# Substitutions in an antibody Fv modelled against NspV

The target is the type II restriction enzyme NspV.

Target sequence: TILTIEALRTEAAIFSAAESIHPEPLLYGVTDGKAVGTYIEQKFRLYLKEHYEFVQGNSASGIDFPGLLVDVKVTSIRQPQSSCPFKSARQKIFGLGYSLLIFVYDKIDNSTNRTATLNILHTIYVSAERTADFQMTRGIRNILANEGNKDDLIAFMSDRNLPVDEIEAGNVADEILRNPPMQGFLTISNALQWRLQYGRVIERAGQEDGILTVYRNNP

Starting Fv, with heavy (HC) and light (LC) chains each numbered sequentially: VH: QVQLVESGGGVVQPGRSLRLSCTASGFTFSDYAMHWVRQAPAKGLEWVAVIWYDGSNKYYADSVKGRFTFSRDNSQDTLYLQLNSLRPEDTAVYYCARHPLYSGYDYGAFDIWGQGTMVTVSS VL: AIRMTQSPSSFSASTGDRVTITCRASQDISSYVAWYQQKSGKAPKFLIYAASTLQSGVPSRFSGSGSGTDFTLTINSLQSEDFATYYCQQYYSTPYTFGQGTRVEIT

Co-folded model of the target and the binder:
């Protein structure tokens, strides 16, 4: 069966429920979130391969499901964030260029049994147009609503330290005027790569178009 | 054993150049962003520069921008820091440090440090 | 650049004491704070990331707390090997910046 986005979301919910009660003795005492994240991503892909056909991501494509333009992110509820490759400063305004499927876990170690449980508290699908930065898009949309011009947009981008030179800033401002961005719901900071912070999408899931609750553990 | 070893430090006059190296072993070097951090004698730590795992992006502290150049050779598991137009205030122990940055994750700061190499800039 | 201000700059303590070091960021940096221990003549040693998460192998007497702008490192019963200089560091954005350091000395 060819994997669709609808099937991906349905299977992610089933996987999340199953994983939330599955003890993981090999993850007991593991504090490396990369190891936890890789484990979940690998397990989910193998789960899908039993019944679905899809193009798998690689280092050249940079995302997990390039045929669907979806990337999987796995993050702890304690600091819900991840990184992705920097492609362009435009991503803070127009979105990453792909959708996100985000698994948010709370890892609990049981010292009596020497095992861990990866309680998946939230699984969230964020459509590509909602992956832009909240503060950047809110400011831009406010400028446009008040009939701001190209210079106002350039000044705003400079004030917010968007990593563009003067020529690129002008080109981005022209693009904004032609194609106003939608409101984004990530917090995106520029450290080594884009740092994506998911607190707002966790809060707003199911309440905003394009930010879908796929799974929620209500203990 | 995970290890970082710096070399290339020495005593030089102001305006001269040095090239620092850092050799990594015990881990997959090309998976990690790497940093230089320096510490002037009896002073605190100052971040100097970062280079991404593939060398594609580099960022520098304002105090060294335009004078220092950071590079890496992933085939030799080696970092290089070219120090040009050296000033007395560049006098410091220079550490290379590993950032546990992996594609998709950013879990903190500098988990592995070298022992440092001393650069002294004096007339 | 984000400025990190530590206090105190130094103080004297005895083994068994509870030691508290604070770090204040010049803007909201969420929980992107790390703490390091440095002994004289040695490279810094990584202790805590994400404001409160202990690195593997760090004794449980160390703890970290805070979010936003105010952060604290606590040592709950100082041991002889804990006399050192401690640094906080933000990794919210480049340029990464350190606090000026807090030297914990034996009385």
């Amino acid at each position: 069966t060819i994997l669709t986005i609808e099937a991906l979301r349905t299977e992610a919910a089933i996987f999340s429920a199953a994983e939330s009660i599955h003890p993981e003795p090999l993850l007991y005492g593991v504090t490396d979130g990369k190891a936890v994240g890789t484990y979940i991503e690998q397990k989910f892909r193998l789960y899908l391969k039993e019944h679905y056909e899809f193009v798998q991501g690689n280092s050249a494509s940079g995302i997990d499901f390039p045929g669907l333009l979806v990337d999987v992110k796995v993050t702890s509820i304690r600091q819900p964030q991840s990184s992705c490759p920097f492609k362009s400063a435009r991503q803070k305004i127009f979105g990453l260029g792909y959708s996100l499927l985000i698994f948010v876990y709370d890892k609990i170690d049981n010292s009596t049994n020497r095992t861990a449980t990866l309680n998946i508290l939230h699984t969230i699908y964020v459509s590509a147009e909602r992956t832009a930065d909240f503060q950047m898009t809110r400011g831009i949309r406010n400028i446009l609503a008040n009939e701001g011009n190209k210079d106002d947009l350039i000044a705003f981008m400079s004030d917010r330290n968007l990593p563009v030179d003067e020529i690129e800033a002008g080109n981005v401002a022209d693009e904004i005027l032609r194609n106003p961005p939608m409101q984004g719901f990530l917090t995106i900071s520029n450290a080594l790569q884009w740092r994506l912070q998911y607190g707002r999408v966790i809060e707003r899931a199911g309440q905003e178009d394009g930010i879908l609750t796929v799974y929620r553990n209500n203990p | 054993q995970v290890q970082l070893v710096e070399s290339g430090g020495g005593v030089v006059q102001p305006g001269r150049s040095l090239r620092l190296s850092c050799t990594a072993s015990g881990f997959t070097f090309s998976d990690y962003a790497m940093h230089w951090v320096r510490q002037a004698p009896a002073k605190g730590l100052e971040w100097v520069a970062v280079i991404w795992y593939d060398g594609s992006n580099k960022y520098y502290a304002d105090s060294v921008k335009g004078r220092f150049t950071f590079s890496r050779d992933n085939s030799q598991d080696t970092l290089y820091l070219q120090l040009n137009s050296l000033r007395p205030e560049d006098t410091a122990v220079y550490y290379c440090a590993r950032h546990p940055l992996y594609s998709g994750y950013d879990y903190g700061a500098f988990d592995i440090w070298g022992q440092g190499t001393m650069v002294t800039v004096s007339s | 650049a984000i400025r990190m201000t530590q206090s105190p700059s130094s103080f004297s303590a005895s083994t068994g004491d509870r030691v508290t070091i604070t770090c204040r960021a010049s803007q909201d940096i969420s929980s992107y704070v790390a703490w390091y221990q440095q002994k004289s003549g040695k490279a810094p040693k990584f202790l805590i990331y994400a404001a409160s998460t202990l690195q593997s192998g760090v004794p449980s007497r160390f703890s970290g707390s805070g979010s936003g702008t105010d952060f604290t490192l606590t040592i709950n019963s100082l041991q002889s090997e804990d006399f050192a200089t401690y640094y906080c560091q933000q990794y919210y954005s480049t340029p990464y910046t350190f606090g000026q350091g807090t030297r914990v000395e034996i009385t």

All structures and outcomes here are computed predictions of the binding interface, not measurements.

## 1. HC positions 52, 105 and 106

HC p.Trp52Phe/p.Tyr105Ser/p.Asp106Lys fares as poorly in the calculation as the starting Fv. Neither antibody can be placed reliably on the target, so these CDR-H2 and CDR-H3 substitutions have no contacts to compare. The starting Fv remains the working design.

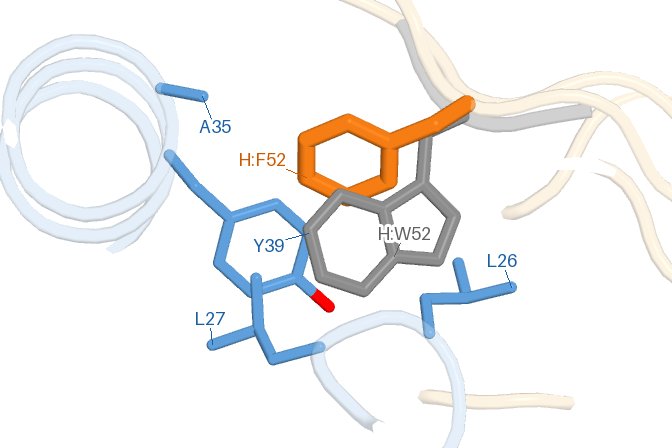
HC p.Trp52Phe, with the old binder laid onto the new pose, shows the old side chain in gray, the new in orange and target Leu26, Leu27, Ala35 and Tyr39 in blue. Dashes in these pictures mark polar contacts in a single prediction; the text goes by what most predictions agree on, which may be fewer bonds.

## 2. HC position 106

HC p.Asp106Lys alone is strongly favored by the calculation and gives the new working design. The Fv now adopts a credible pose, although this CDR-H3 lysine makes no consistent contact with the target. Reversing the charge may alter the loop's shape or its electrostatics near the target, but the contacts do not explain the gain.

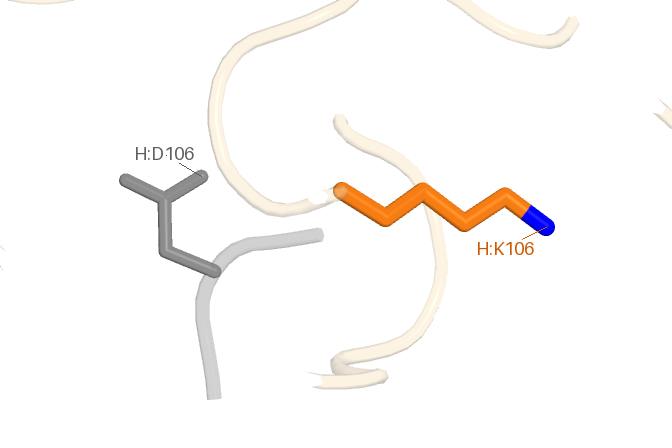
HC p.Asp106Lys is shown with the old binder laid onto the new pose and no target residue near enough to draw.

## 3. HC positions 100 and 105

With HC p.Pro100Gly/p.Tyr105Ser, the modelled interface deteriorates sharply. Neither original residue steadily touches the target, yet the reliable pose disappears. Exchanging rigid proline for flexible glycine may loosen CDR-H3, although the two substitutions cannot be separated here. Both are dropped.

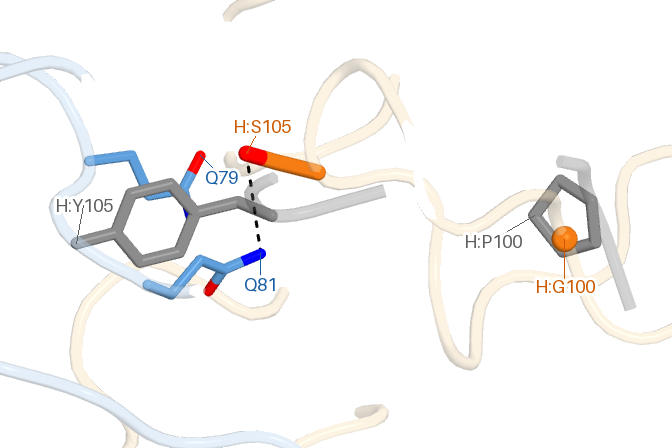
HC p.Pro100Gly/p.Tyr105Ser appears beside target Gln79 and Gln81, with the old binder superposed on the new pose.

## 4. HC positions 105 and 106

The calculation strongly disfavors HC p.Tyr105Ser/p.Lys106Tyr, and the working design stands. Again, replacing residues with no consistent target contact leaves the pose uncertain. Together with design 2, this suggests that HC Lys106 matters, though HC Ser105 could share responsibility.

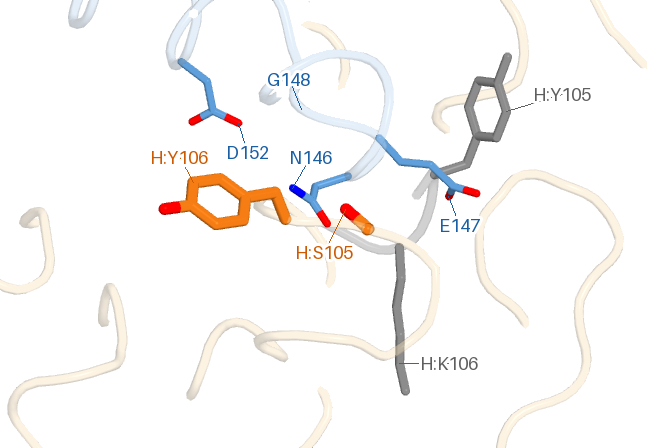
HC p.Tyr105Ser/p.Lys106Tyr appears beside target Asn146, Glu147, Gly148 and Asp152, with the old binder superposed on the new pose.

## 5. HC position 105 and LC position 96

Combining HC p.Tyr105Ser with LC p.Tyr96Trp improves the modelled interface, and both are carried forward. In CDR-L3, LC Tyr96 rests only on target Pro25, whereas the larger indole also covers Leu26, its nonpolar neighbor in the helix. LC Thr94 gains contact with target Pro25, while HC Tyr53 loses target Thr38.

HC position 105 has no consistent partner before or after, so the tryptophan is the likelier contributor, though it is not isolated. HC Ser105 is evidently tolerated here, which points toward its companion substitutions as the problem in designs 3 and 4.

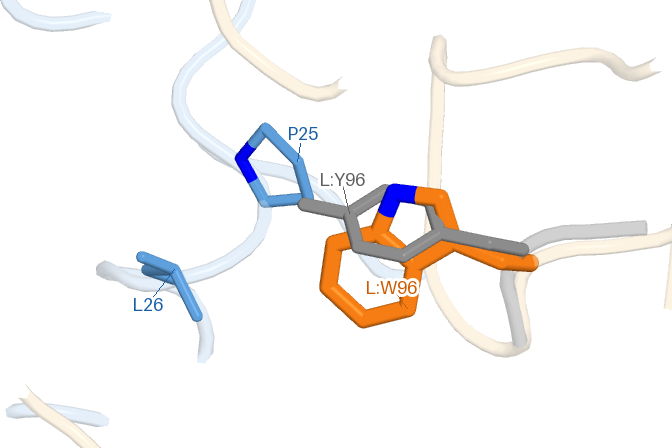
LC p.Tyr96Trp is shown with target Pro25 and Leu26.

## 6. HC position 101 and LC position 96

HC p.Leu101Met with LC p.Trp96Tyr is disfavored by the calculation and is not retained. The methionine keeps the leucine's contact with target Leu46 and also reaches target Tyr39. However, the restored LC Tyr96 gives up target Leu26, and LC Thr94 leaves target Pro25. Losing this nonpolar coverage may outweigh any benefit from methionine, whose separate effect is unknown.

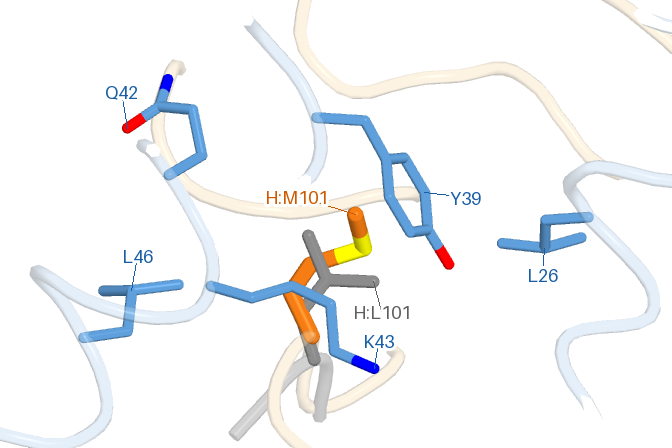
HC p.Leu101Met is shown among target Leu26, Tyr39, Gln42, Lys43 and Leu46.

## 7. HC position 33 and LC position 96

When HC p.Ala33Trp accompanies LC p.Trp96Tyr, the modelled interface deteriorates, leaving the working design as it was. In CDR-H1, HC Ala33 only grazes target Leu26, while tryptophan lies against target Leu26, Tyr39 and Gln42.

Meanwhile, HC Trp52 loses its packing against target Leu26 and its hydrogen bond to that residue's backbone, and HC Tyr53 stops packing against target Tyr39. The bulky indole may displace its neighbors, but LC Tyr96 again loses target Leu26, so the cause remains ambiguous.

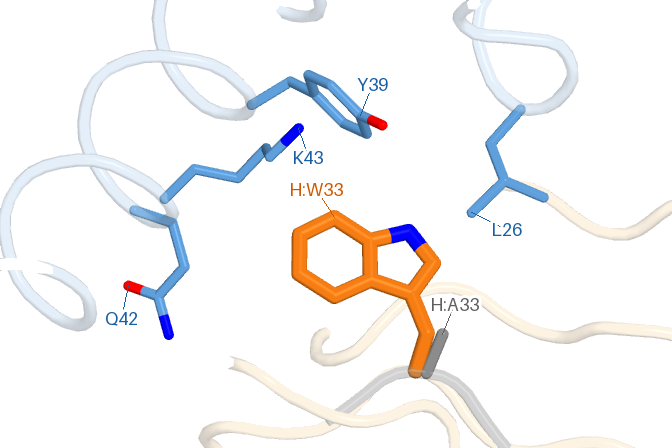
HC p.Ala33Trp is shown with target Leu26, Tyr39, Gln42 and Lys43.

## 8. HC positions 33 and 57

HC p.Ala33Phe/p.Asn57Ile is slightly favored by the calculation and enters the working design. Phenylalanine spans target Leu26 and Tyr39, which alanine is too short to do. In CDR-H2, isoleucine finds a hydrophobic partner in target loop residue Val30, where asparagine had no steady contact.

HC Leu101 adds target Gln42 and Lys43, and the HC Gly104 backbone hydrogen-bonds to target Glu19. In exchange, HC Trp52 loses target Val30 and its bond to the target Leu26 backbone, and HC Tyr107 loses its bond to target Glu24. These trades may explain why the gain is small.

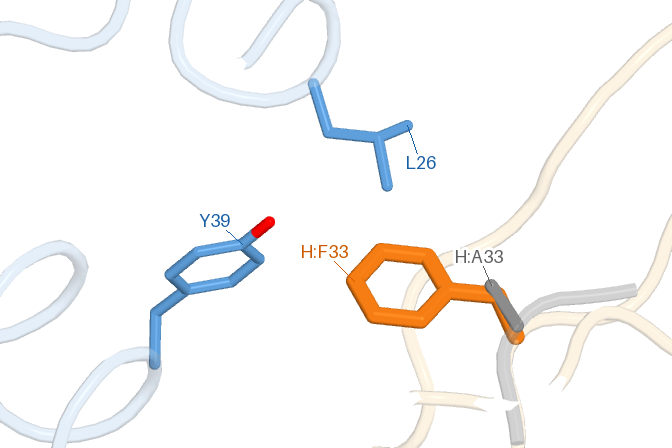
HC p.Ala33Phe is shown with target Leu26 and Tyr39.

## 9. LC positions 30 and 96

LC p.Ser30Arg/p.Trp96Phe leaves the calculated outcome essentially unchanged and is not adopted. Unlike the short serine, arginine reaches from CDR-L1 to hydrogen-bond with the backbone of target Ile21. LC Phe96 covers target Pro25 and Leu26, whereas the working design's tryptophan now covers only the leucine. LC Tyr92 also bonds to target Asn113, yet these extra contacts bring no clear advantage.

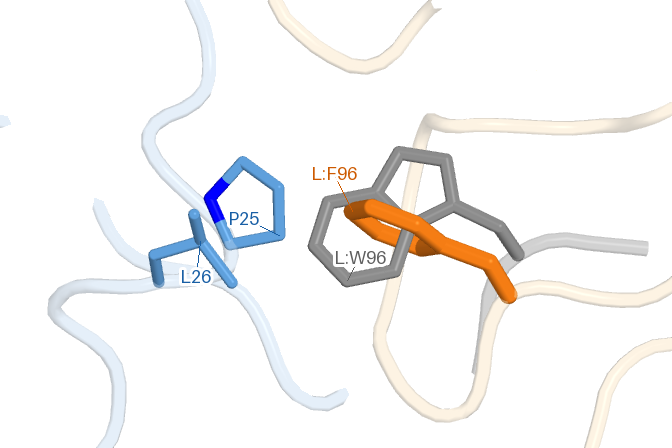
LC p.Trp96Phe is shown with target Pro25 and Leu26.

## 10. LC positions 30, 91 and 96

With LC p.Ser30Arg/p.Tyr91Trp/p.Trp96Phe, the modelled interface improves, and all three substitutions are kept. LC Arg30 and Phe96 repeat their contacts from design 9. HC Trp52 regains its bond to the target Leu26 backbone, while HC His99, HC Tyr102 and LC Thr94 lose packing against target Leu26, Glu50 and Pro25, respectively.

Only LC Trp91 distinguishes this design from design 9, so it supplies the advantage in this background. Like the tyrosine it replaces, it merely brushes target Pro25, suggesting an indirect effect, perhaps through support of neighboring loops.

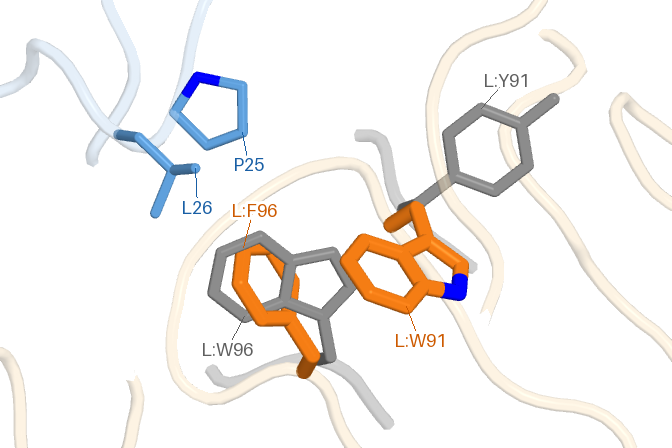
LC p.Tyr91Trp/p.Trp96Phe is shown with target Pro25 and Leu26.

## 11. HC position 105

The calculation favors HC p.Ser105Trp, which joins the working design. Serine has no consistent partner, but tryptophan lies against target Phe15, Ala18, Glu19, His22 and Tyr47, a patch formed by two helices and an adjoining loop. HC Trp52 gains packing against target Leu26 as HC Val50 loses it, and HC Tyr102 gains target Leu46 and Glu50.

The broad indole probably helps by burying this partly aromatic surface. An aromatic ring alone may not suffice, since HC Tyr105 made no steady contact in an earlier background.

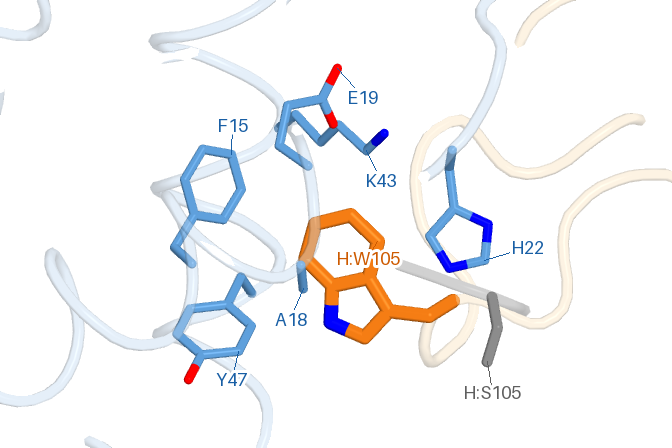
HC p.Ser105Trp is shown among target Phe15, Ala18, Glu19, His22, Lys43 and Tyr47.

## 12. LC position 32

LC p.Tyr32His is roughly neutral in the calculation and is set aside. The smaller CDR-L1 ring still rests on target Pro23 but loses tyrosine's hydrogen bond to target His22, and HC Tyr53 leaves target Thr38. Compensation may come from HC Val50 meeting target Leu26 and HC Tyr102 hydrogen-bonding to target Glu50.

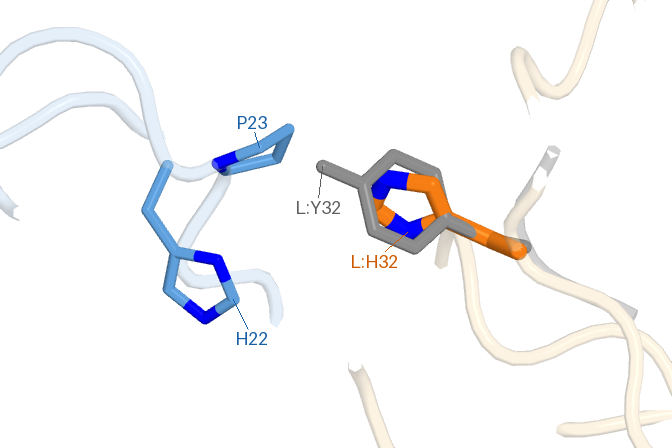
LC p.Tyr32His is shown with target His22 and Pro23.

## 13. HC position 52

HC p.Trp52Phe makes little difference to the calculated outcome, so tryptophan stays. Phenylalanine retains target Leu26 and Leu27 but no longer reaches target Ala35 or Tyr39, and HC Tyr102 loses its packing against target Glu50. Covering the two leucines appears to be enough at this position.

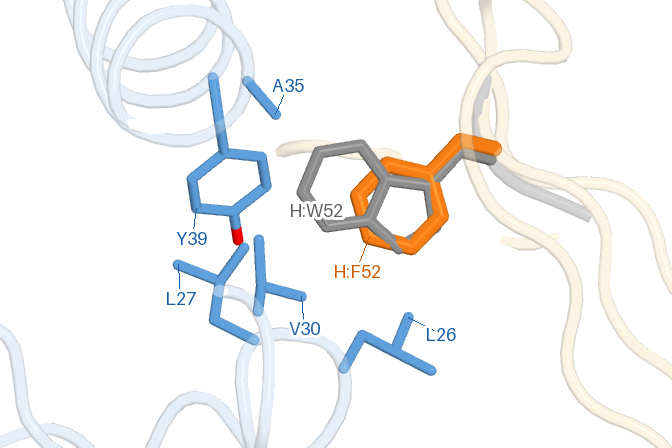
HC p.Trp52Phe is shown with target Leu26, Leu27, Val30, Ala35 and Tyr39.

## 14. HC positions 102 and 103 and LC position 91

HC p.Tyr102Arg/p.Ser103Met with LC p.Trp91Tyr comes out about level in the calculation and is not carried forward. Arginine trades tyrosine's packing against target Lys43, Leu46, Tyr47 and Glu50 for a salt bridge to that glutamate. Methionine, unlike serine, reaches target Phe15, Ala18, Glu19 and Tyr47, but HC Trp105 loses the first two, suggesting competition for one patch.

HC Asp31 gains a salt bridge to target Lys49, and new hydrogen bonds join HC Tyr53 to the target Thr38 backbone and the HC Gly104 backbone to target Glu19. HC Trp52 loses its packing against target Leu26. LC position 91 still only skims target Pro25, although design 10 suggests that its reversion could mask a gain.

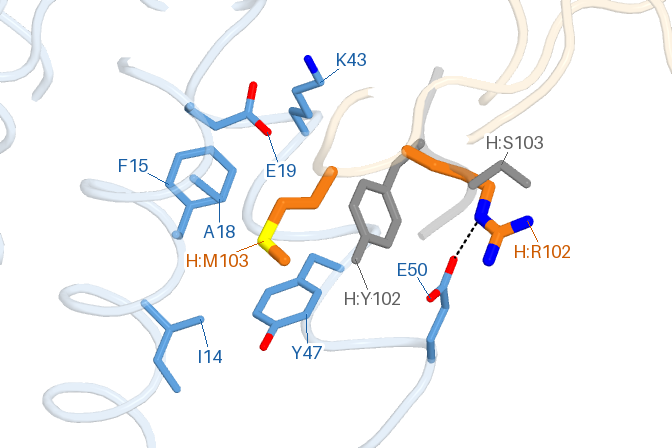
HC p.Tyr102Arg/p.Ser103Met is shown with target Ile14, Phe15, Ala18, Glu19, Lys43, Tyr47 and Glu50.

## Final design and predicted preferences

Design 11 is the best overall and is strongly favored over the start by the calculation. It carries HC p.Ala33Phe/p.Asn57Ile/p.Tyr105Trp/p.Asp106Lys and LC p.Ser30Arg/p.Tyr91Trp/p.Tyr96Phe.

Final sequence: VH: QVQLVESGGGVVQPGRSLRLSCTASGFTFSDYFMHWVRQAPAKGLEWVAVIWYDGSIKYYADSVKGRFTFSRDNSQDTLYLQLNSLRPEDTAVYYCARHPLYSGWKYGAFDIWGQGTMVTVSS VL: AIRMTQSPSSFSASTGDRVTITCRASQDIRSYVAWYQQKSGKAPKFLIYAASTLQSGVPSRFSGSGSGTDFTLTINSLQSEDFATYYCQQWYSTPFTFGQGTRVEIT

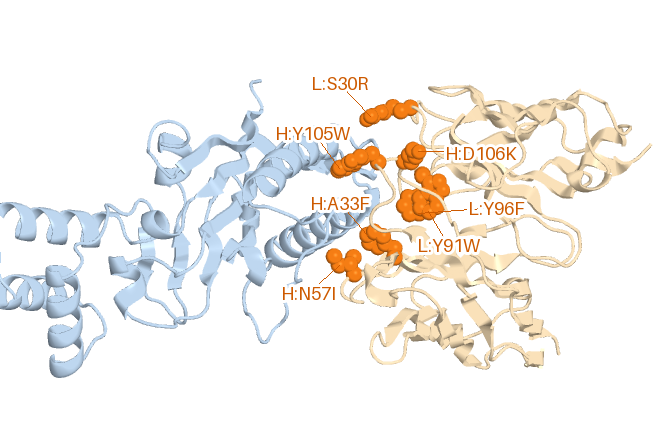
The final complex shows the target in pale blue, the binder in pale orange and side chains that differ from the start as orange spheres.

The predictions favor aromatic coverage of target Pro25, Leu26, Leu27 and Tyr39, supplied by LC Phe96 and HC Phe33, Trp52, Tyr53 and Tyr59, with aliphatic HC Ile57 on target Val30. HC Leu101 and Tyr102 lay nonpolar surface along the target helix from Tyr39 to Glu50, and tryptophan at HC position 105 covers the patch around target Phe15 and Tyr47. Polar contacts complete the interface, including HC Asp31 with target Arg45 and LC Arg30 with the target Ile21 backbone.

HC Lys106 and LC Trp91 are also favored despite little or no direct contact, while smaller rings are tolerated at HC position 52 and LC position 32. The predictions argue against HC Gly100 or Tyr106 alongside Ser105, and against LC Tyr96 paired with HC Met101 or Trp33. Added bulk brings no predicted advantage in designs where it takes over target surface that a neighboring side chain already covers well.